Editing a nanobody against a Histomonas meleagridis Hsp20 protein

The target is an Hsp20/alpha crystallin family protein from Histomonas meleagridis, a member of the small heat shock protein family. The site covers a strand of isoleucines and acidic residues, the charged loop before it, and parts of neighbouring strands and a short helix.

Target sequence: MLSCFNTQRRGFFRTKYCPLADVFKTNKGYEIQIEFPGVKKDDIIIDVEEKILNITAIKNYKQSDSAKPIHNEIKYGTVTRKFRLPSNIETEAIEASLADGVLTLSIPTKEKPKTEIKIL

Starting nanobody (122 residues): QVQLQESGGGLVQAGGSLRLSCAASGNTSSIKYMGWYRQAPGKERELVAGIFREGNINYADSVKGRFTISRDNAKNTVYLQMNSLKPEDTAVYYCAVNPRINAKGKVSKRYWGQGTQVTVSS

Predicted structure:
């Protein structure tokens, strides 16, 4: 799967909305934090399929009809982030919260984590 | 708890069109996102298009400009208009829905339909 981060530095476009993410080991399992500034909870879908954690979000462009853009750096649109989960995850216990523009996923394990989550 | 019924698949010549429908029934009040996925023989299932309850839409790059997704919230039905079909669009197409994250923050499972075959002949 293509990463949000471009490993080739050849003028590739900034057309892709590509939020940054951190992954942590915790005493109870793993935690993932994903930056989603300006994204509503209702515009985020999270599920697990075949040990792949999928996050799909849409960042809406909202400007009044009276506002004329002069300079645009903010990326908008749809992104899907995928993370491969270790086999010892308690999938039914995964929880998510969104606060201050950061999506936090709590991913508990049956035992202390021994395998790192891999970004796909 | 949610049941999905797809329809509209079939055999069509390249360049032709088909319209898929998927009606959700059962406990539908929590459905936030409805979408279409496809799986060709020997390949993994992939997202084709999805639509949030408020109308936000995502498409796979391979179908942008050719496929259009729409949703009737009153009927809990999602549609996929497929135009300019190509042989590589041949696959079983699955309807899927995602409920909202519940009030306690638990991640919900996705519900899947049975699938409908779309075959595009050259």
């Amino acid at each position: 799967m293509l990463s949000c981060f471009n490993t080739q530095r050849r003028g590739f476009f900034r057309t892709k909305y590509c939020p940054l993410a951190d992954v942590f080991k915790t005493n109870k399992g793993y935690e993932i934090q994903i930056e989603f500034p300006g994204v509503k909870k209702d515009d985020i879908i999270i599920d697990v399929e075949e040990k792949i954690l999928n996050i799909t979000a849409i960042k809406n462009y909202k400007q009044s009809d009276s506002a004329k853009p002069i300079h645009n750096e903010i990326k908008y649109g749809t992104v899907t982030r995928k993370f491969r989960l270790p086999s010892n995850i308690e999938t039914e216990a995964i929880e998510a919260s969104l606060a201050d523009g950061v999506l936090t996923l709590s991913i508990p394990t049956k035992e202390k984590p021994k395998t790192e989550i891999k970004i796909l | 708890q949610v049941q999905l019924q797809e329809s509209g698949g079939g055999l069509v010549q390249a360049g032709g069109s088909l319209r898929l429908s998927c009606a959700a029934s059962g406990n539908t009040s929590s459905i936030k996102y409805m979408g279409w996925y496809r799986q060709a023989p020997g390949k993994e299932r992939e997202l084709v298009a999805g639509i949030f309850r408020e109308g936000n839409i995502n498409y796979a790059d391979s179908v942008k400009g050719r496929f259009t997704i729409s949703r009737d919230n009153a009927k809990n039905t999602v549609y996929l208009q497929m135009n300019s079909l190509k042989p590589e669009d041949t696959a079983v197409y699955y309807c899927a829905v995602n409920p909202r994250i519940n009030a306690k923050g638990k991640v919900s499972k996705r519900y899947w339909g049975q699938g409908t075959q779309v075959t595009v002949s050259s």

All structures here were modelled, and every binding outcome is a prediction drawn from them, not a measurement. Numbering runs sequentially along each chain, without an antibody scheme. Edits are always in the binder, and each variant was compared with the reference, the best design up to that point.

1. Y33Q and N56V. Y33 in CDR1 rested against target I45, while N56 in CDR2 hydrogen-bonded to target D43 and N60 and touched I58. This sequence was predicted to bind much more loosely. No reliable complex emerged. Glutamine lacks the aromatic face and valine cannot make side-chain hydrogen bonds, so either edit could have been responsible.

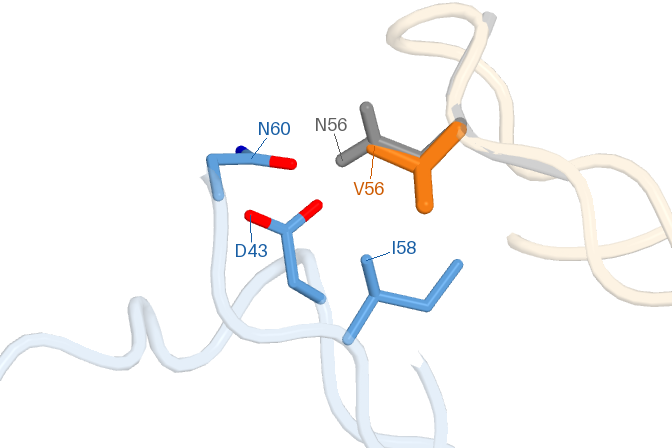
N56V laid onto the reference pose near target D43, I58 and N60, with the old side chain gray, the new one orange and target residues blue. In every panel, a dashed line is a polar contact in that particular model; the text counts only contacts that most of the models share.

2. Y33N and G105H. Y33 contacted target I45, and G105 in CDR3 made a backbone-to-backbone hydrogen bond with target A96. The pair likely made a far looser binder. Its placement was uncertain. Asparagine may have covered I45 poorly, or histidine may have crowded the backbone pairing.

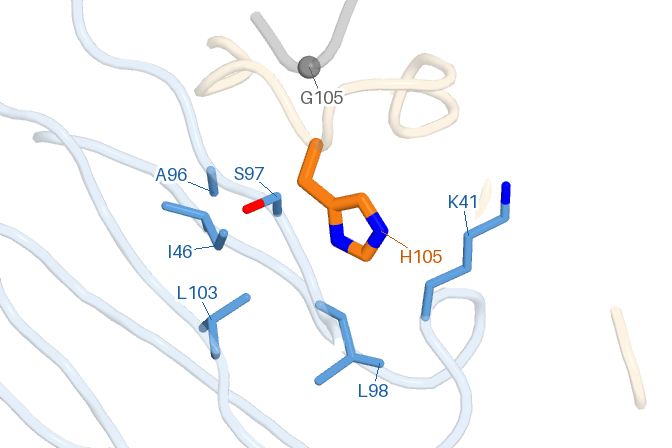
G105H with target K41, I46, A96 and L103.

3. K104N and K106R. Both CDR3 lysines were peripheral, K104 grazing target E95 and K106 grazing target E92, I94 and E95. The edits were about neutral for predicted binding and were not kept. N104 still only brushed E95, while R106 lay against target E92 and A93 and hydrogen-bonded to the E92 backbone. The added contacts brought no evident benefit.

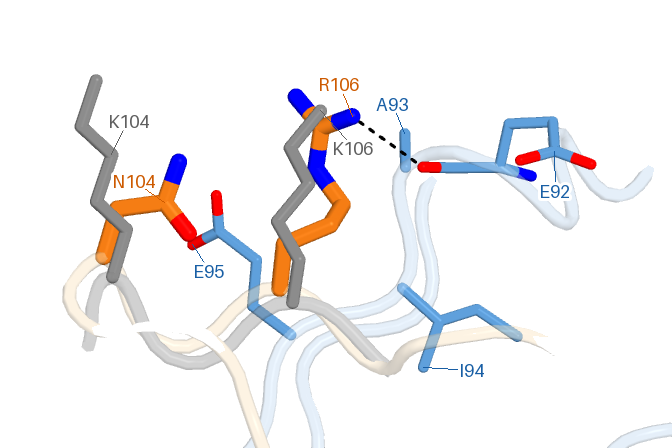
K106R and K104N with target E92, A93, I94 and E95.

4. N98Y and N102Q. In CDR3, N98 touched target I45 and hydrogen-bonded to D47, whereas N102 had no consistent partner. Built into the reference, these edits loosened predicted binding. The model gave no dependable arrangement. A bulky ring may fit badly where a small amide reached D47, though N102Q was not tested separately.

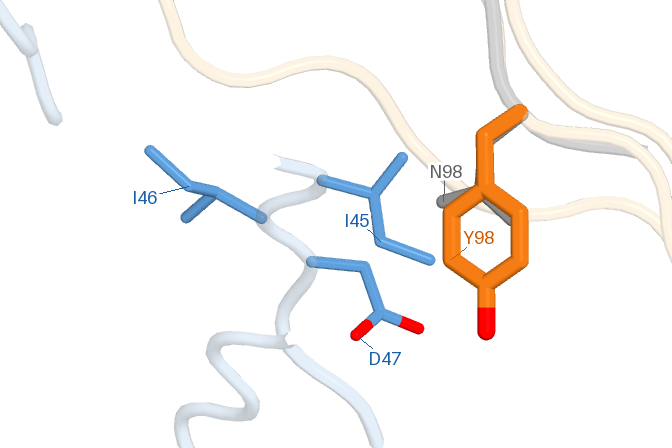
N98Y with target I45, I46 and D47.

5. N58R and R110T. N58 in CDR2 leaned on target T78, and R110 in CDR3 formed a salt bridge with target D47. The variant was predicted to bind far more loosely. It could not be docked with confidence. Threonine cannot replace that charge pairing, and the long arginine at 58 may also have been awkward.

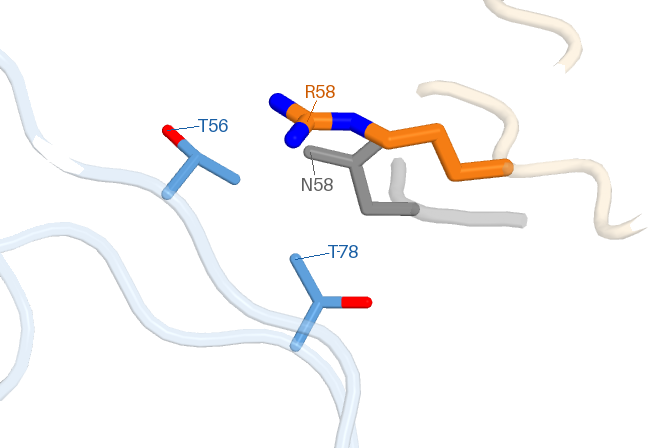
N58R with target T56 and T78.

6. Y33A and V107I. Y33 sat on target I45, while V107 in CDR3 contacted target I46, I94 and E95 and paired backbones with I94. The result was likely a much looser binder. The complex was poorly defined. Removing a whole ring seems a likelier cause than adding one carbon, but this pairing could not show that.

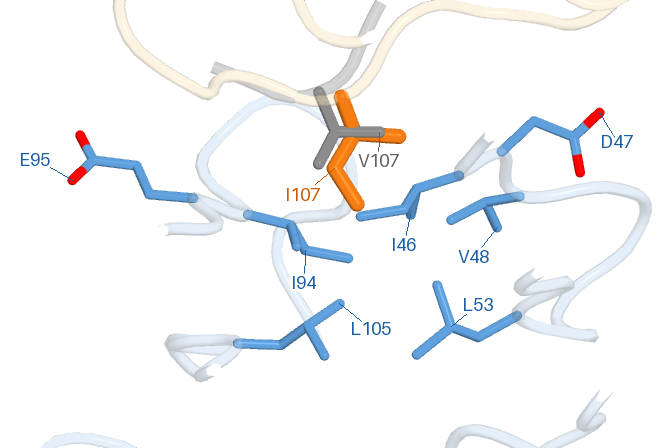
V107I with target I46, V48, I94 and E95.

7. Y33V and N56R. The old residues touched target I45 (Y33) and target D43, I58 and N60 (N56). These edits greatly hindered predicted binding. No trustworthy binding mode appeared. Keeping 33 hydrophobic and placing a positive charge near D43 did not suffice, perhaps because neither new side chain had a suitable shape.

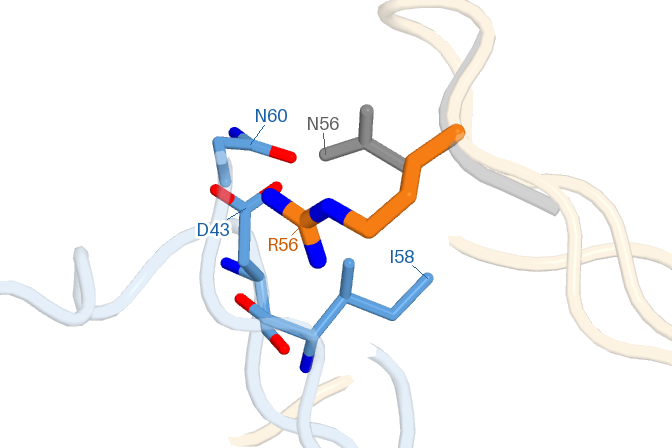
N56R laid onto the reference pose near target D43, I58 and N60.

8. Y33A and I57T. Y33 lay against target I45, and I57 in CDR2 only skimmed target I58. Introduced together, the edits weakened predicted binding. The binder's position was unresolved. Since I57 contributed so little contact, the missing tyrosine ring was the more natural suspect.

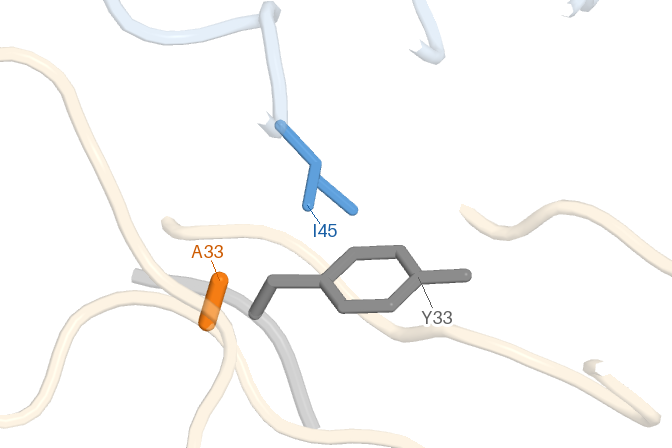
Y33A with target I45.

9. F52V and K104N. F52 in CDR2 spanned target D42, D43, I45 and I58, while K104 grazed target E95. This sequence was predicted to bind more loosely. Modelling did not settle on a complex. K104N had been part of the neutral variant 3, which suggests that valine was too small to cover the isoleucines.

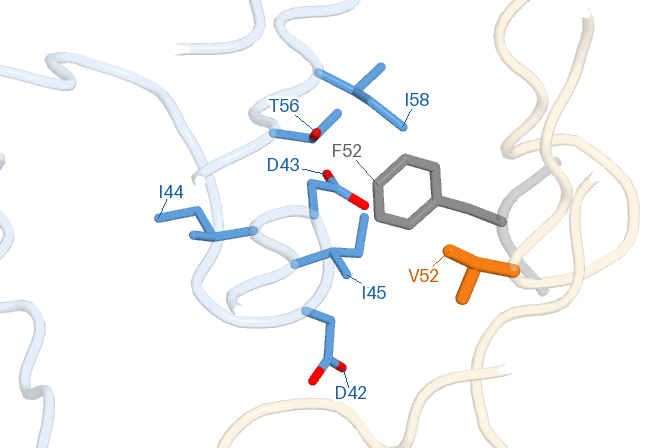
F52V with target D42, D43, I45 and I58.

10. K32R and V107I. K32 in CDR1 touched target D42 and I45 and hydrogen-bonded to the D42 backbone. V107 contacted target I46, I94 and E95, pairing backbones with I94. The edits likely made a tighter binder, and this became the reference. R32 kept the lysine's contacts and added a salt bridge to target D43. I107 still met I46 and I94 but lost E95 and the backbone bond. Elsewhere, binder N102 gained a backbone hydrogen bond to target K41, binder E54 no longer sat close to the like-charged D42, and binder N56 lost its bond to D43. Better charge matching or fuller hydrophobic packing could explain the gain. The result also pointed to Y33A as the problem in variant 6.

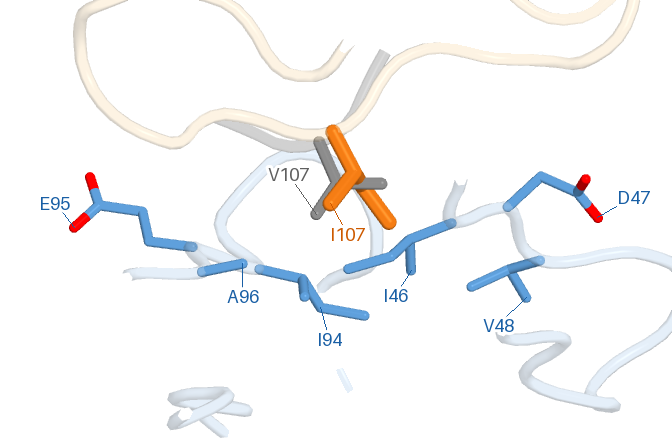
V107I with target I46, V48, I94 and E95.

11. N98Q and A103E. N98 contacted target I45 and hydrogen-bonded to D47, and A103 in CDR3 brushed target K41. The pair severely hindered predicted binding. No convincing pose was found. The longer amide may have overshot D47, or another acid may have been unwelcome on this largely acidic surface.

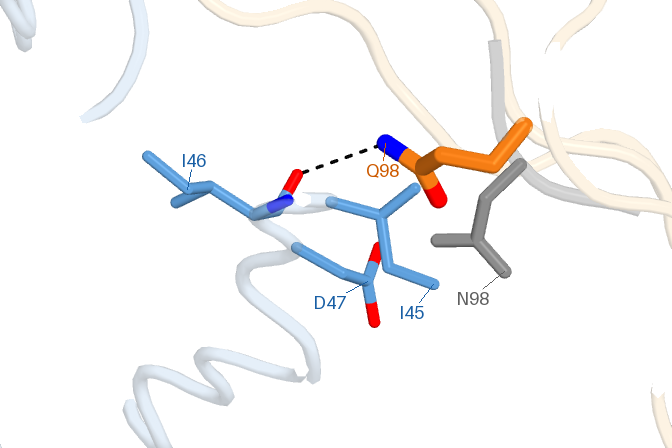
N98Q with target I45, I46 and D47.

12. G105R and R110K. G105 paired backbones with target A96, and R110 was salt-bridged to target D47. Placed in the reference, these edits loosened predicted binding. Both interactions nevertheless survived, and binder S108 gained a hydrogen bond to the target I46 backbone. However, binder N102 lost its bond to target K41, and binder E54 again approached target D42. Those shifts may have mattered, but the contacts did not clearly explain the result.

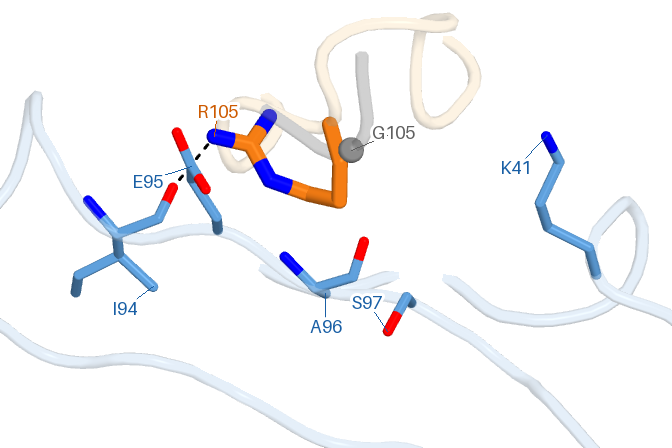
G105R with target K41, I94, E95 and A96.

13. I107R and R110V. I107 nestled against target I46 and I94, and R110 paired with target D47. The variant was predicted to bind far more loosely. Its orientation could not be established. It put a charge at a hydrophobic contact and a hydrophobic group at a charged one, both plausible penalties.

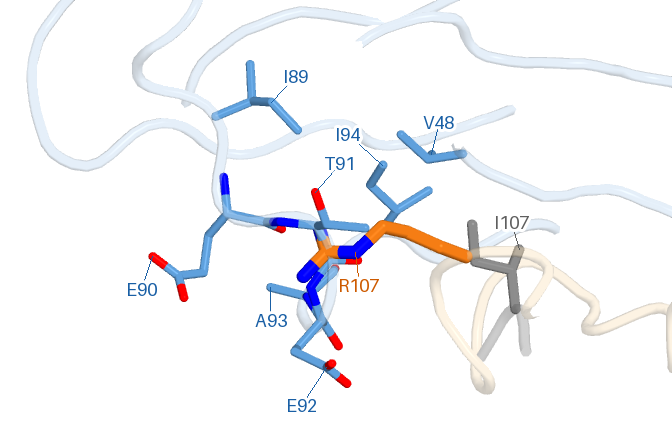
I107R laid onto the reference pose near target V48, E92, A93 and I94.

14. Y33D and N98G. In this reference Y33 touched target I45 and T56, while N98 touched I45 and hydrogen-bonded to D47. These edits likely made a much looser binder. The modelled complex was unreliable. They removed two side chains covering I45 and added an acid near an acidic strand, any of which could have hurt.

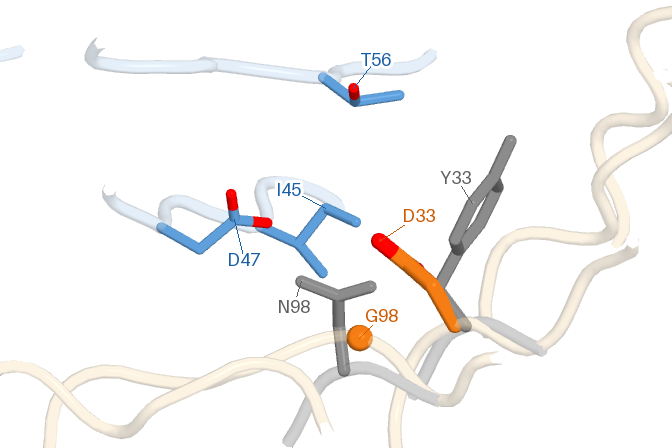
Y33D and N98G laid onto the reference pose near target I45, D47 and T56.

15. S108T and R110T. S108 in CDR3 lightly touched target I46 and D47, and R110 made the D47 salt bridge. The edits strongly hindered predicted binding. No clear docking resulted. As in variants 5 and 13, losing the positive charge at 110 was a likely contributor.

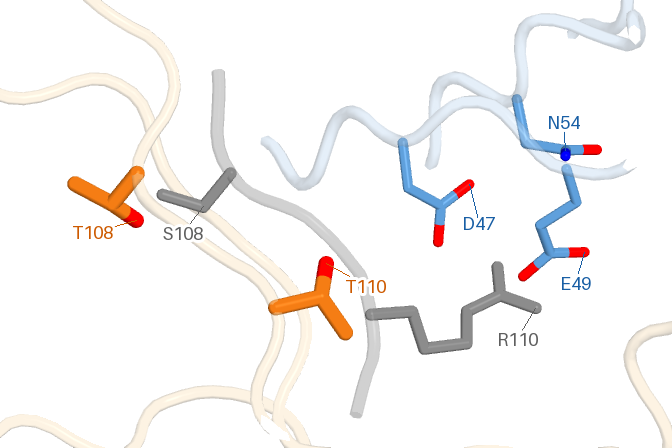
R110T and S108T with target D47, E49 and N54.

16. Y33G and P99N. Y33 covered target I45 and T56, and P99 in CDR3 just reached I45. Added to the reference, the edits sharply loosened predicted binding. The pose remained uncertain. Glycine offers no side chain for packing, consistent with the other losses at 33, though P99N may have contributed.

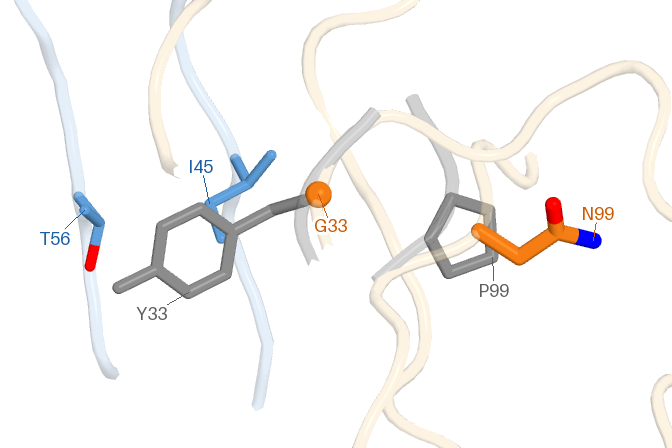
Y33G and P99N laid onto the reference pose near target I45 and T56.

17. N56L and I101E. N56 touched target I58 and hydrogen-bonded to N60, while I101 in CDR3 lay against target K41, I44 and I46. This sequence was predicted to bind more loosely. L56 contacted D43, I58 and N60 without the hydrogen bond, and E101 traded its packing for a salt bridge to K41. Binder R32 and D61 gained salt bridges to target D42 and K16, respectively, but R32 lost its bond to the D42 backbone and binder N102 its bond to K41. The new charge pairs apparently did not repay the lost packing and hydrogen bonds.

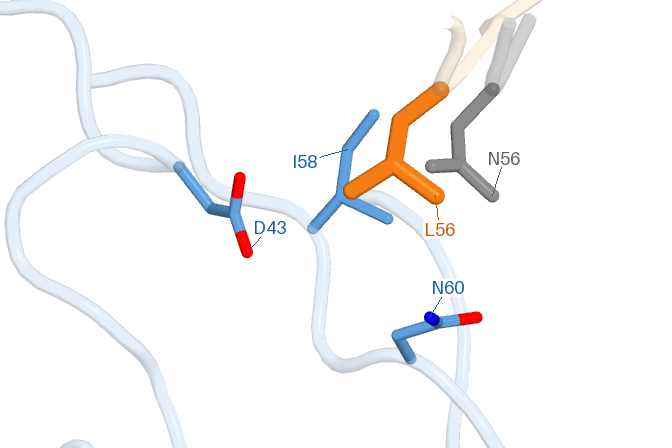
N56L with target D43, I58 and N60.

18. P99M and R100G. These CDR3 residues made only glancing contact, P99 with target I45 and R100 with target D42. The pair greatly helped predicted binding and became the reference. M99 had no persistent partner, and G100 merely brushed target I44 and I45. Binder N98 gained a hydrogen bond to the target I46 backbone and binder K106 settled against target E95, although binder E54 came close to target D42 again. The benefit was probably indirect, with a less constrained loop letting neighbours seat better.

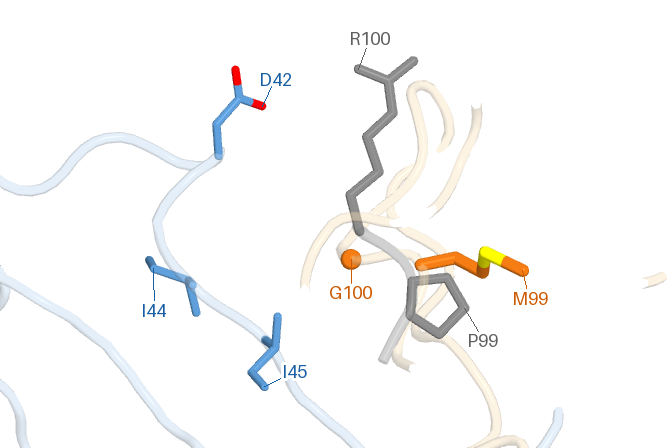
R100G and P99M with target D42, I44 and I45.

The best design overall was variant 18, carrying K32R, P99M, R100G and V107I. It was predicted to bind far better than the start, with moderate confidence in the modelled interface.

Final sequence: QVQLQESGGGLVQAGGSLRLSCAASGNTSSIRYMGWYRQAPGKERELVAGIFREGNINYADSVKGRFTISRDNAKNTVYLQMNSLKPEDTAVYYCAVNMGINAKGKISKRYWGQGTQVTVSS

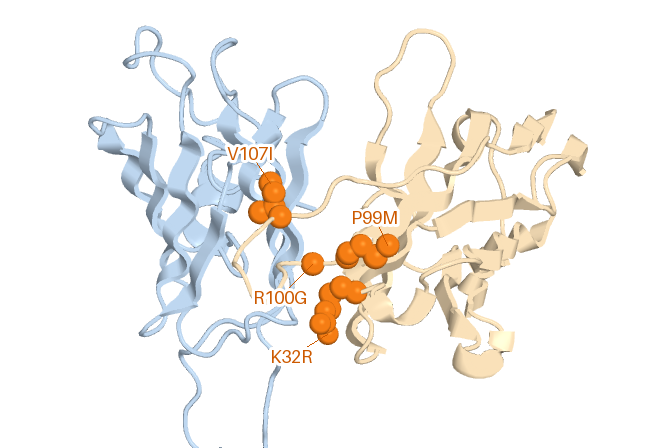
The final complex, with the target pale blue, the binder pale orange and side chains differing from the start as orange spheres.

The predictions favored hydrophobic cover for the target's isoleucines: aromatic Y33 and F52 over I45, with F52 also reaching I58, and aliphatic I101 and I107 against I46, extending to I44 and I94, respectively. Around that core they favored positive side chains facing the acids, with R32 at target D42 and D43, R110 at D47 and K106 at E95. Small amides suited binder positions 56 and 98, hydrogen-bonding to target N60 and D47, and G105 supplied backbone pairing with target A96. Methionine and glycine at 99 and 100 were favored together, probably for loop shape.

The changes to avoid, by these predictions, were shrinking the aromatics, putting charges at 101 or 107, resizing N98, replacing N56 or G105, and removing the charge at 110. Every variant paired two edits, so these preferences for individual positions remain inferences.